User: The target is MerR from Enterococcus faecalis: MTTRTNPYDPKNSNLIKIGSNLKRLRNKKKLSIETFSEKVSLSSKSISNYERGLNLISIESIIRIHESGLFEEYNLLDLFQILIIDVFDSSEK

The starting nanobody is: EVQLVESGGGLVQAGGSLRLSCVASGITSDLQLVAWYRQPPGNERDWVATIFDGFTFYADSVKGRFTVSRDNAKNTLYLQMNSLEPEDTATYYCWDFVRNIWGQGTLVTVSS

Here is the predicted structure of the unmutated complex.
């Protein structure tokens, strides 16, 4: 079941989970998609598509979020962990 | 349609090195996000390393010892494992995150 793509592959589920994590980060700052997009220097369309699981967030986008200063409590690796790795590694570590 | 095949596992003495390969077939475009995971016998699967848009990320337990690289001409990712320890014993998998496709794994056994 995990060795190849099939028509019921939950690929959107993985992207949806990443999008949910991004939305959670944005909501922690209480920002609309439009305001968040301006602050991180990305288009509102890009942020919306990421949050809806339609596109995989790029490393360039993660870097822009980091450089925006909105999340001073996190370094770049922290953001990568929160957005990507935590989707697939929920065990305590 | 996409398949990932790991190879290069085997038995190695502590302190030794191995290089694992992950060959992708059925791909007509770049793999955007590929990770190496490992599952020690009787344990949960652990993240090891990721290559994402040409950037590499490593779990703390392997940082400085393991290196991920890519050969785009061969559609192959590599995991170079140095200074191996018995705790590195596991089945190693590569994973295409976007397509949610796992390889079948390659066993690495590190003896003390």
């Amino acid at each position: 079941m995990t060795t190849r793509t099939n028509p019921y592959d939950p690929k959107n589920s993985n992207l949806i989970k990443i999008g949910s994590n991004l939305k959670r980060l944005r909501n922690k700052k209480k920002l609309s998609i439009e305001t968040f997009s301006e602050k991180v220097s990305l288009s509102s369309k890009s942020i919306s598509n990421y949050e809806r699981g339609l596109n995989l967030i790029s490393i360039e986008s993660i870097i822009r979020i980091h450089e925006s200063g909105l999340f001073e409590e996190y370094n770049l690796l922290d953001l990568f962990q929160i957005l990507i790795i935590d989707v697939f590694d929920s065990s305590e570590k | 349609e996409v398949q990932l095949v790991e190879s290069g596992g085997g038995l190695v003495q502590a302190g030794g090195s191995l290089r694992l390969s992950c060959v992708a077939s059925g791909i007509t475009s770049d793999l955007q996000l590929v990770a190496w995971y490992r599952q020690p016998p009787g344990n949960e699967r652990d993240w090891v390393a990721t290559i994402f848009d040409g950037f590499t990320f490593y779990a703390d337990s392997v940082k400085g010892r393991f290196t991920v690289s890519r050969d785009n001409a061969k559609n192959t990712l590599y995991l170079q494992m140095n200074s191996l320890e018995p705790e590195d014993t596991a089945t190693y998998y590569c994973w295409d995150f976007v397509r949610n496709i796992w390889g079948q794994g390659t066993l690495v056994t590190v003896s003390s």

Where is the site?

Expert: It spans helical target residues, including N14, L15, I59, I62, F80, I84, I85, F88 and D89, and loop residues P10, L56, I57 and K93. Numbering is sequential along each chain, not an antibody scheme. Every structure and every rise, fall or tie in binding is computed, not measured. Each design is compared with the parent, the best so far.

User: The starting binder has no reliable pose, so its contacts are unknown. Does L33I, in its CDR1, improve binding?

Expert: No, predicted binding stays about the same. Rearranging this greasy side chain leaves the pose unresolved, and the parent stays.

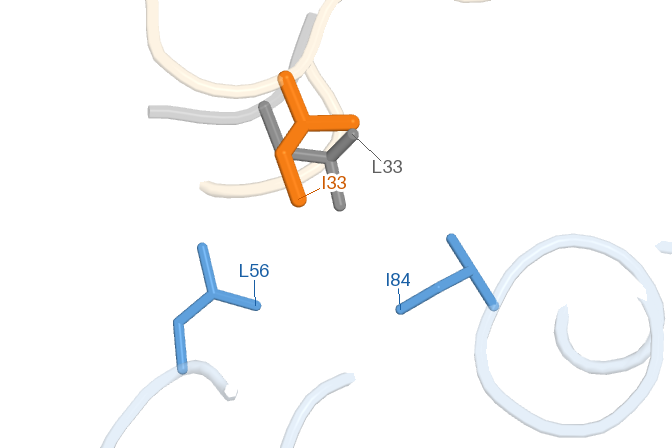
Binder swap L33I near target L56 and I84, with the old side chain gray, the new one orange and target residues blue. Throughout, dashed lines are the polar contacts of just the one model drawn; the discussion ignores those that don't recur across predictions.

User: With L33M plus D53Y in CDR2, does the binder become less sticky?

Expert: Yes, it is predicted to be less sticky. No pose emerges to explain why.

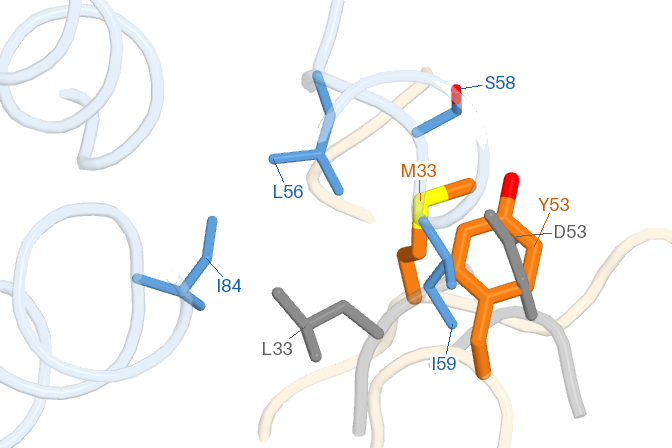
L33M and D53Y near target L56, S58, I59 and I84.

User: Do F52E in CDR2 and I101L in CDR3 hold the target more firmly?

Expert: No, less firmly in the model. Trading a ring for a charge may hurt, but there is no dependable pose, and neither swap is isolated.

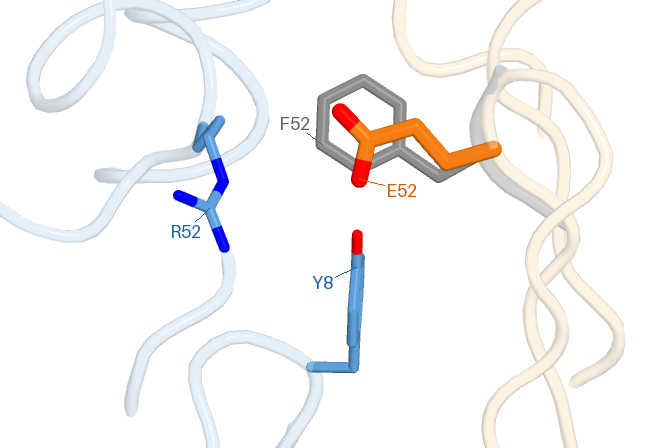
F52E near target Y8 and R52, with the old binder laid onto the new pose.

User: What affinity change is expected for N100R, in CDR3?

Expert: A predicted decrease. The binder's placement remains uncertain, so contacts cannot explain it.

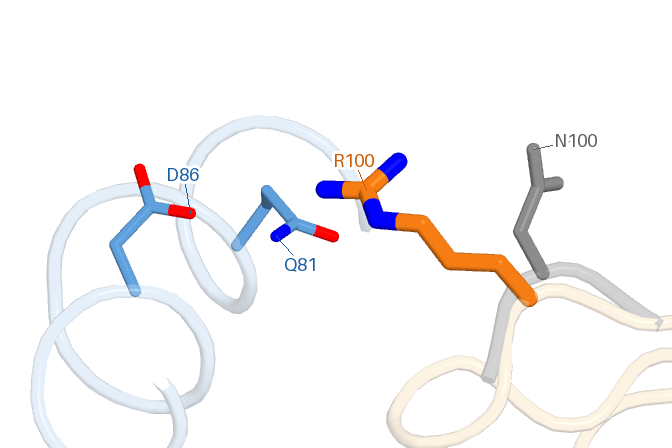
N100R near target Q81 and D86, with the old binder laid onto the new pose.

User: Does F97H, also in CDR3, improve binding?

Expert: No, computed binding is worse. Histidine is more polar, but without a settled pose that is only a possible cause.

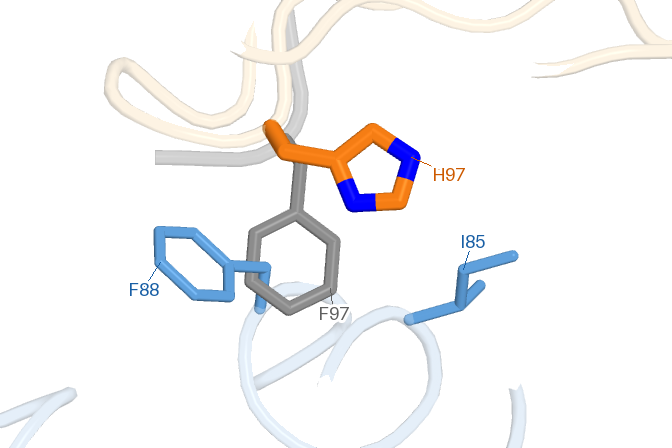
F97H near target I85 and F88, with the old binder laid onto the new pose.

User: Does T50V, in CDR2, make the binder less sticky?

Expert: No, it is predicted to be stickier, and becomes the parent. A credible pose appears, with V50 against target I85 and F88. Replacing threonine's hydroxyl with a methyl keeps the shape and probably suits these nonpolar neighbors.

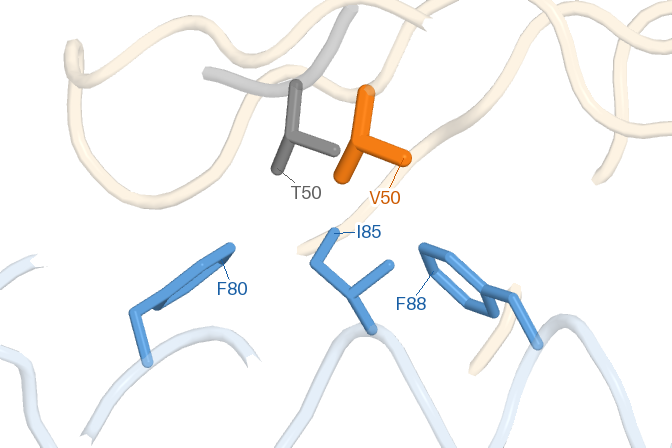
T50V near target F80, I85 and F88.

User: Binder F52 now rests on target L56, I59, F80 and I84. Does F52Y grip more firmly?

Expert: No, less firmly by prediction. The pose shifts, and Y52 hydrogen-bonds to the backbone of target I57 and I59 but loses L56 and I84. The new bonds apparently do not repay the cost of accommodating a hydroxyl.

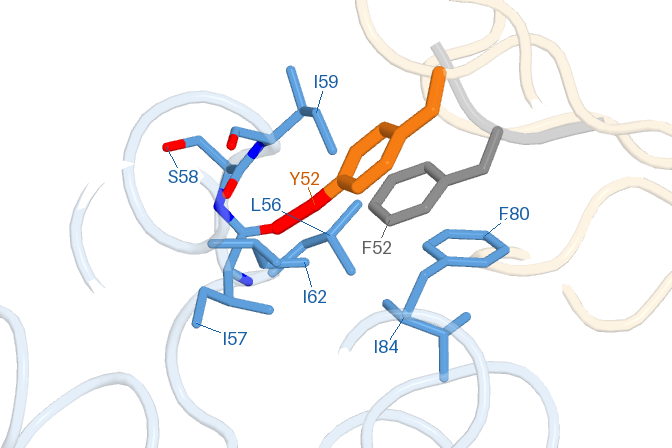
F52Y near target L56, I57, I59, F80 and I84.

User: Binder A35 and V50 both touch target F88, and V50 also touches I85. What is expected of A35K with V50E?

Expert: A large predicted drop in affinity, with no reliable pose. Burying charges against a hydrophobic patch is probably costly, though either swap could be responsible.

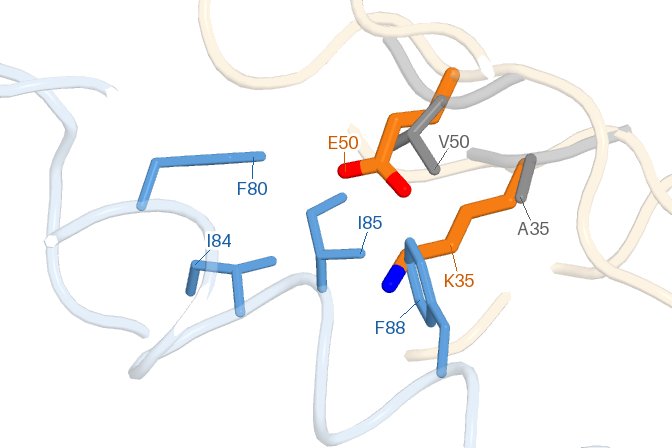
A35K and V50E near target I85 and F88, with the variant laid onto the parent's pose.

User: Does V50L alone, at that same I85 and F88 contact, improve binding?

Expert: No, modelled binding is worse and the pose becomes uncertain. Leucine is also greasy, so valine's compact shape seems to matter.

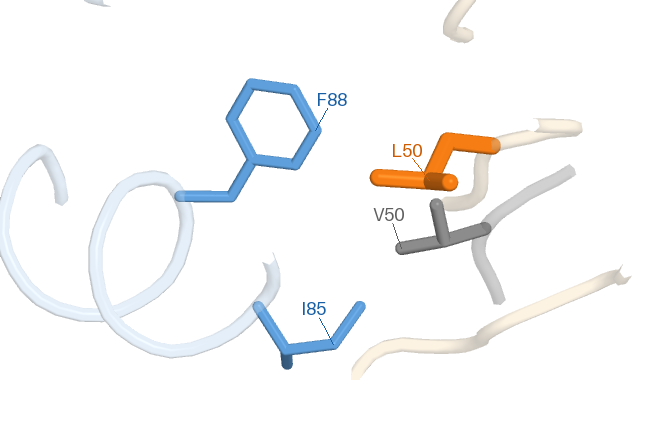
V50L near target I85 and F88.

User: Binder Q32 lies against target L56, and binder D53 against target I59. Is Q32E with D53G less sticky?

Expert: No, stickier in the prediction, so both swaps carry forward. Each new residue only grazes target I59. The pose shifts: binder F55 moves from target I59 to L77, binder W95 gains P10 and K11, and binder L33 loses I84 and F88. Removing a charge beside I59 may help, but neither swap can be credited alone.

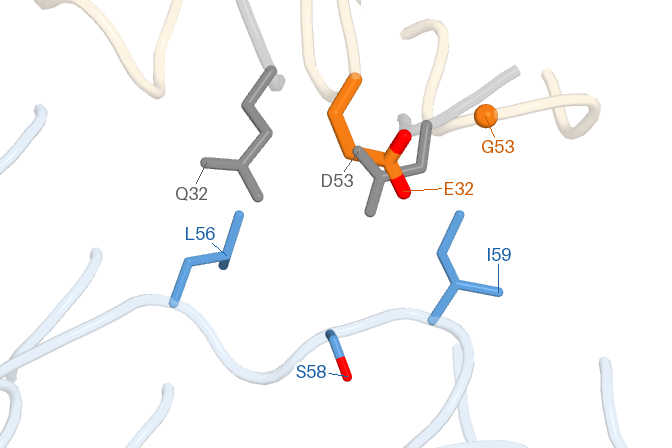
Q32E and D53G near target L56, S58 and I59.

User: In this parent, binder F52 meets target I59, F80 and I84. Does F52Y hold more firmly here?

Expert: No, again less firmly in the model. Y52 keeps those partners, adds I62 and hydrogen-bonds to the I57 backbone. Extra contacts need not help, perhaps because a buried hydroxyl must give up its water.

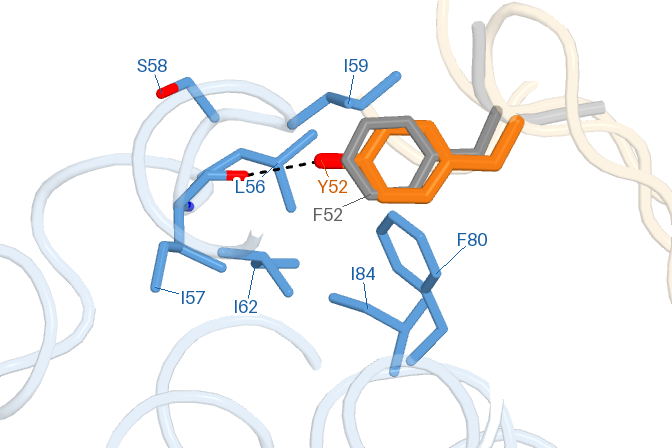
F52Y near target I57, I59, I62, F80 and I84.

User: Binder N100 now touches target K11. What is expected of N100R?

Expert: A large decrease in predicted affinity, and no trustworthy pose. Arginine's bulk or repulsion from K11 could contribute, though it also hurt before any pose was established.

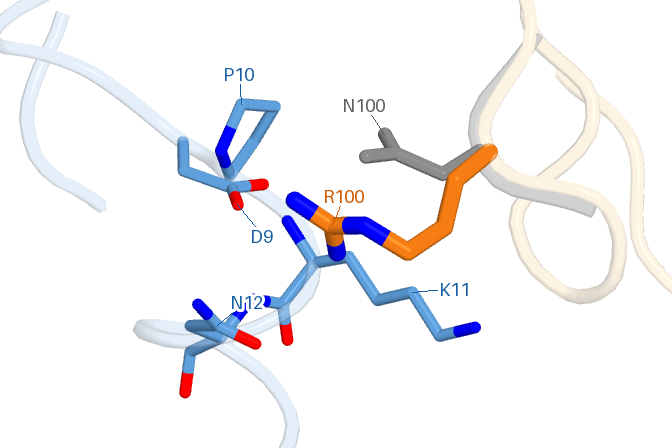
N100R near target D9, P10, K11 and N12, with the variant laid onto the parent's pose.

User: Binder V50 contacts target I85 and F88, while binder F97 contacts target K11, N14, L15 and L56. Does V50A with F97Q bind better?

Expert: No, it is predicted to bind far worse, with no clear pose. Both swaps remove hydrophobic surface, a likely cause.

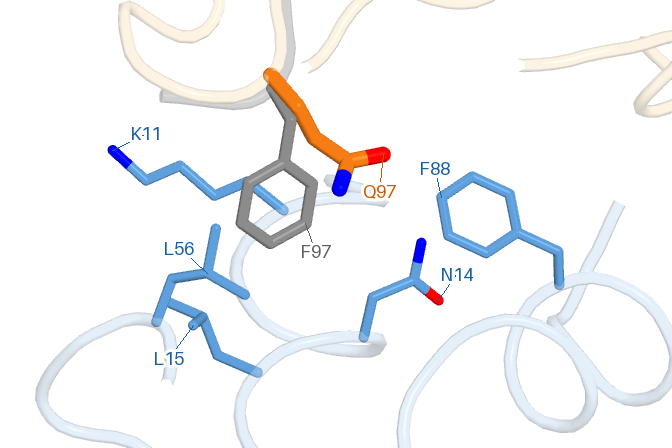
F97Q near target K11, N14, L15, L56 and F88, with the variant laid onto the parent's pose.

User: Binder F52 sits on target I59, F80 and I84, and binder G53 brushes I59. Is F52G with G53S less sticky?

Expert: Yes, far less by prediction, and the pose is unresolved. Deleting the ring plausibly empties a hydrophobic pocket, though serine may contribute.

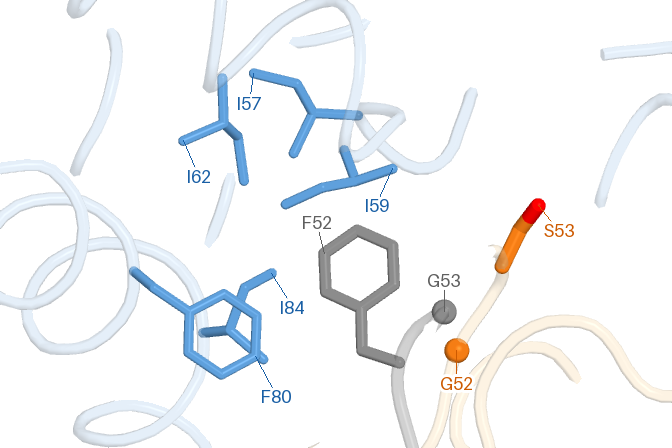
F52G and G53S near target I59, I62, F80 and I84.

User: Binder F57, in CDR2, leans on target F80 and I85. Does F57M hold more firmly?

Expert: No, far less firmly in the model. M57 keeps both partners, but the pose shifts and binder W47 loses target F88 and D89. A rigid ring may brace the interface better than a flexible chain.

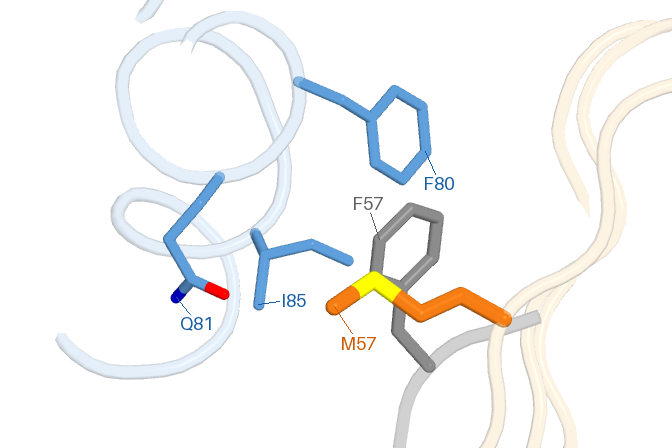
F57M near target F80, Q81 and I85.

User: Binder W95, in CDR3, touches target P10, K11 and F88. What is expected of W95N?

Expert: A large predicted increase in affinity, making this the parent. N95 has no lasting target contact. The pose shifts, with binder L33 regaining target I84 and F88 and binder E32 reaching L56, while binder F97 leaves K11 and L15. The bulky tryptophan may have prevented a better seating.

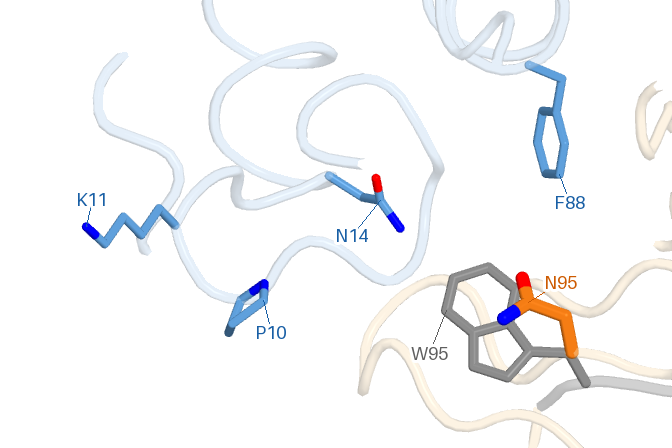
W95N near target P10, K11, N14 and F88.

User: Binder V50 touches target I85 and F88, and binder F52 now touches target I59, I62, F80 and I84. Does V50T with F52I improve binding?

Expert: No, computed binding is far worse. T50 keeps its partners, but I52 retains only I59, and binder W47 loses its hydrogen bond to target D89. Poorer pocket filling and the restored hydroxyl may both matter.

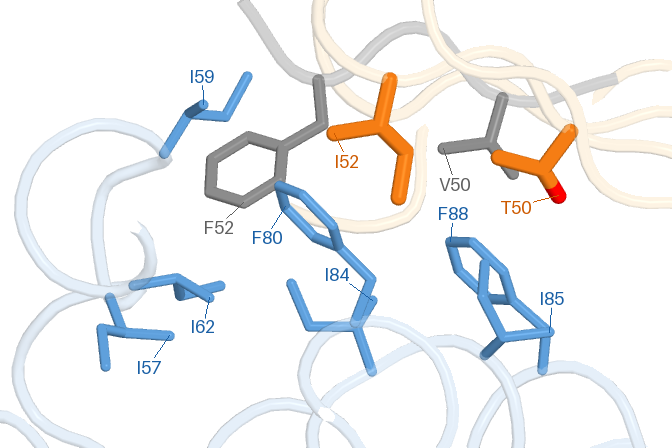
V50T and F52I near target I59, I62, F80, I84, I85 and F88.

User: Which design is best overall?

Expert: The one carrying Q32E, T50V, D53G and W95N, predicted to bind far better than the start: EVQLVESGGGLVQAGGSLRLSCVASGITSDLELVAWYRQPPGNERDWVAVIFGGFTFYADSVKGRFTVSRDNAKNTLYLQMNSLEPEDTATYYCNDFVRNIWGQGTLVTVSS

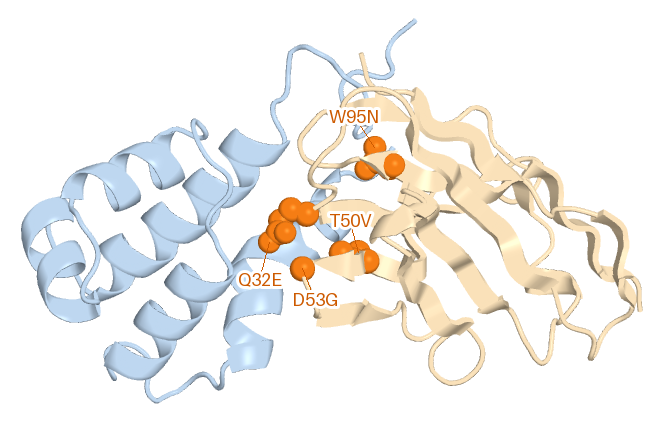
The final complex, with the target pale blue, the binder pale orange and side chains that differ from the start as orange spheres.

User: What does this target want from a binder?

Expert: The predictions favor well-fitted hydrophobic side chains. In CDR2, they favor compact valine at 50 against target I85 and F88, phenylalanine at 52 among target I59, I62, F80 and I84, and phenylalanine at 57 over target F80 and I85.

Binder L33, A35, Y37, W47 and F97 surround target F88, and binder V98 covers target L15 and L56. Modelled hydrogen bonds link binder W47 to target D89, and the backbones of binder R45 and F97 to target K93 and N14, respectively.

At binder position 95, the predictions prefer asparagine to bulky tryptophan, and they favor E32 with G53 as a pair. They argue against charges or hydroxyls on the hydrophobic patch, leucine at 50, arginine at 100, and replacing the phenylalanines at 52, 57 or 97.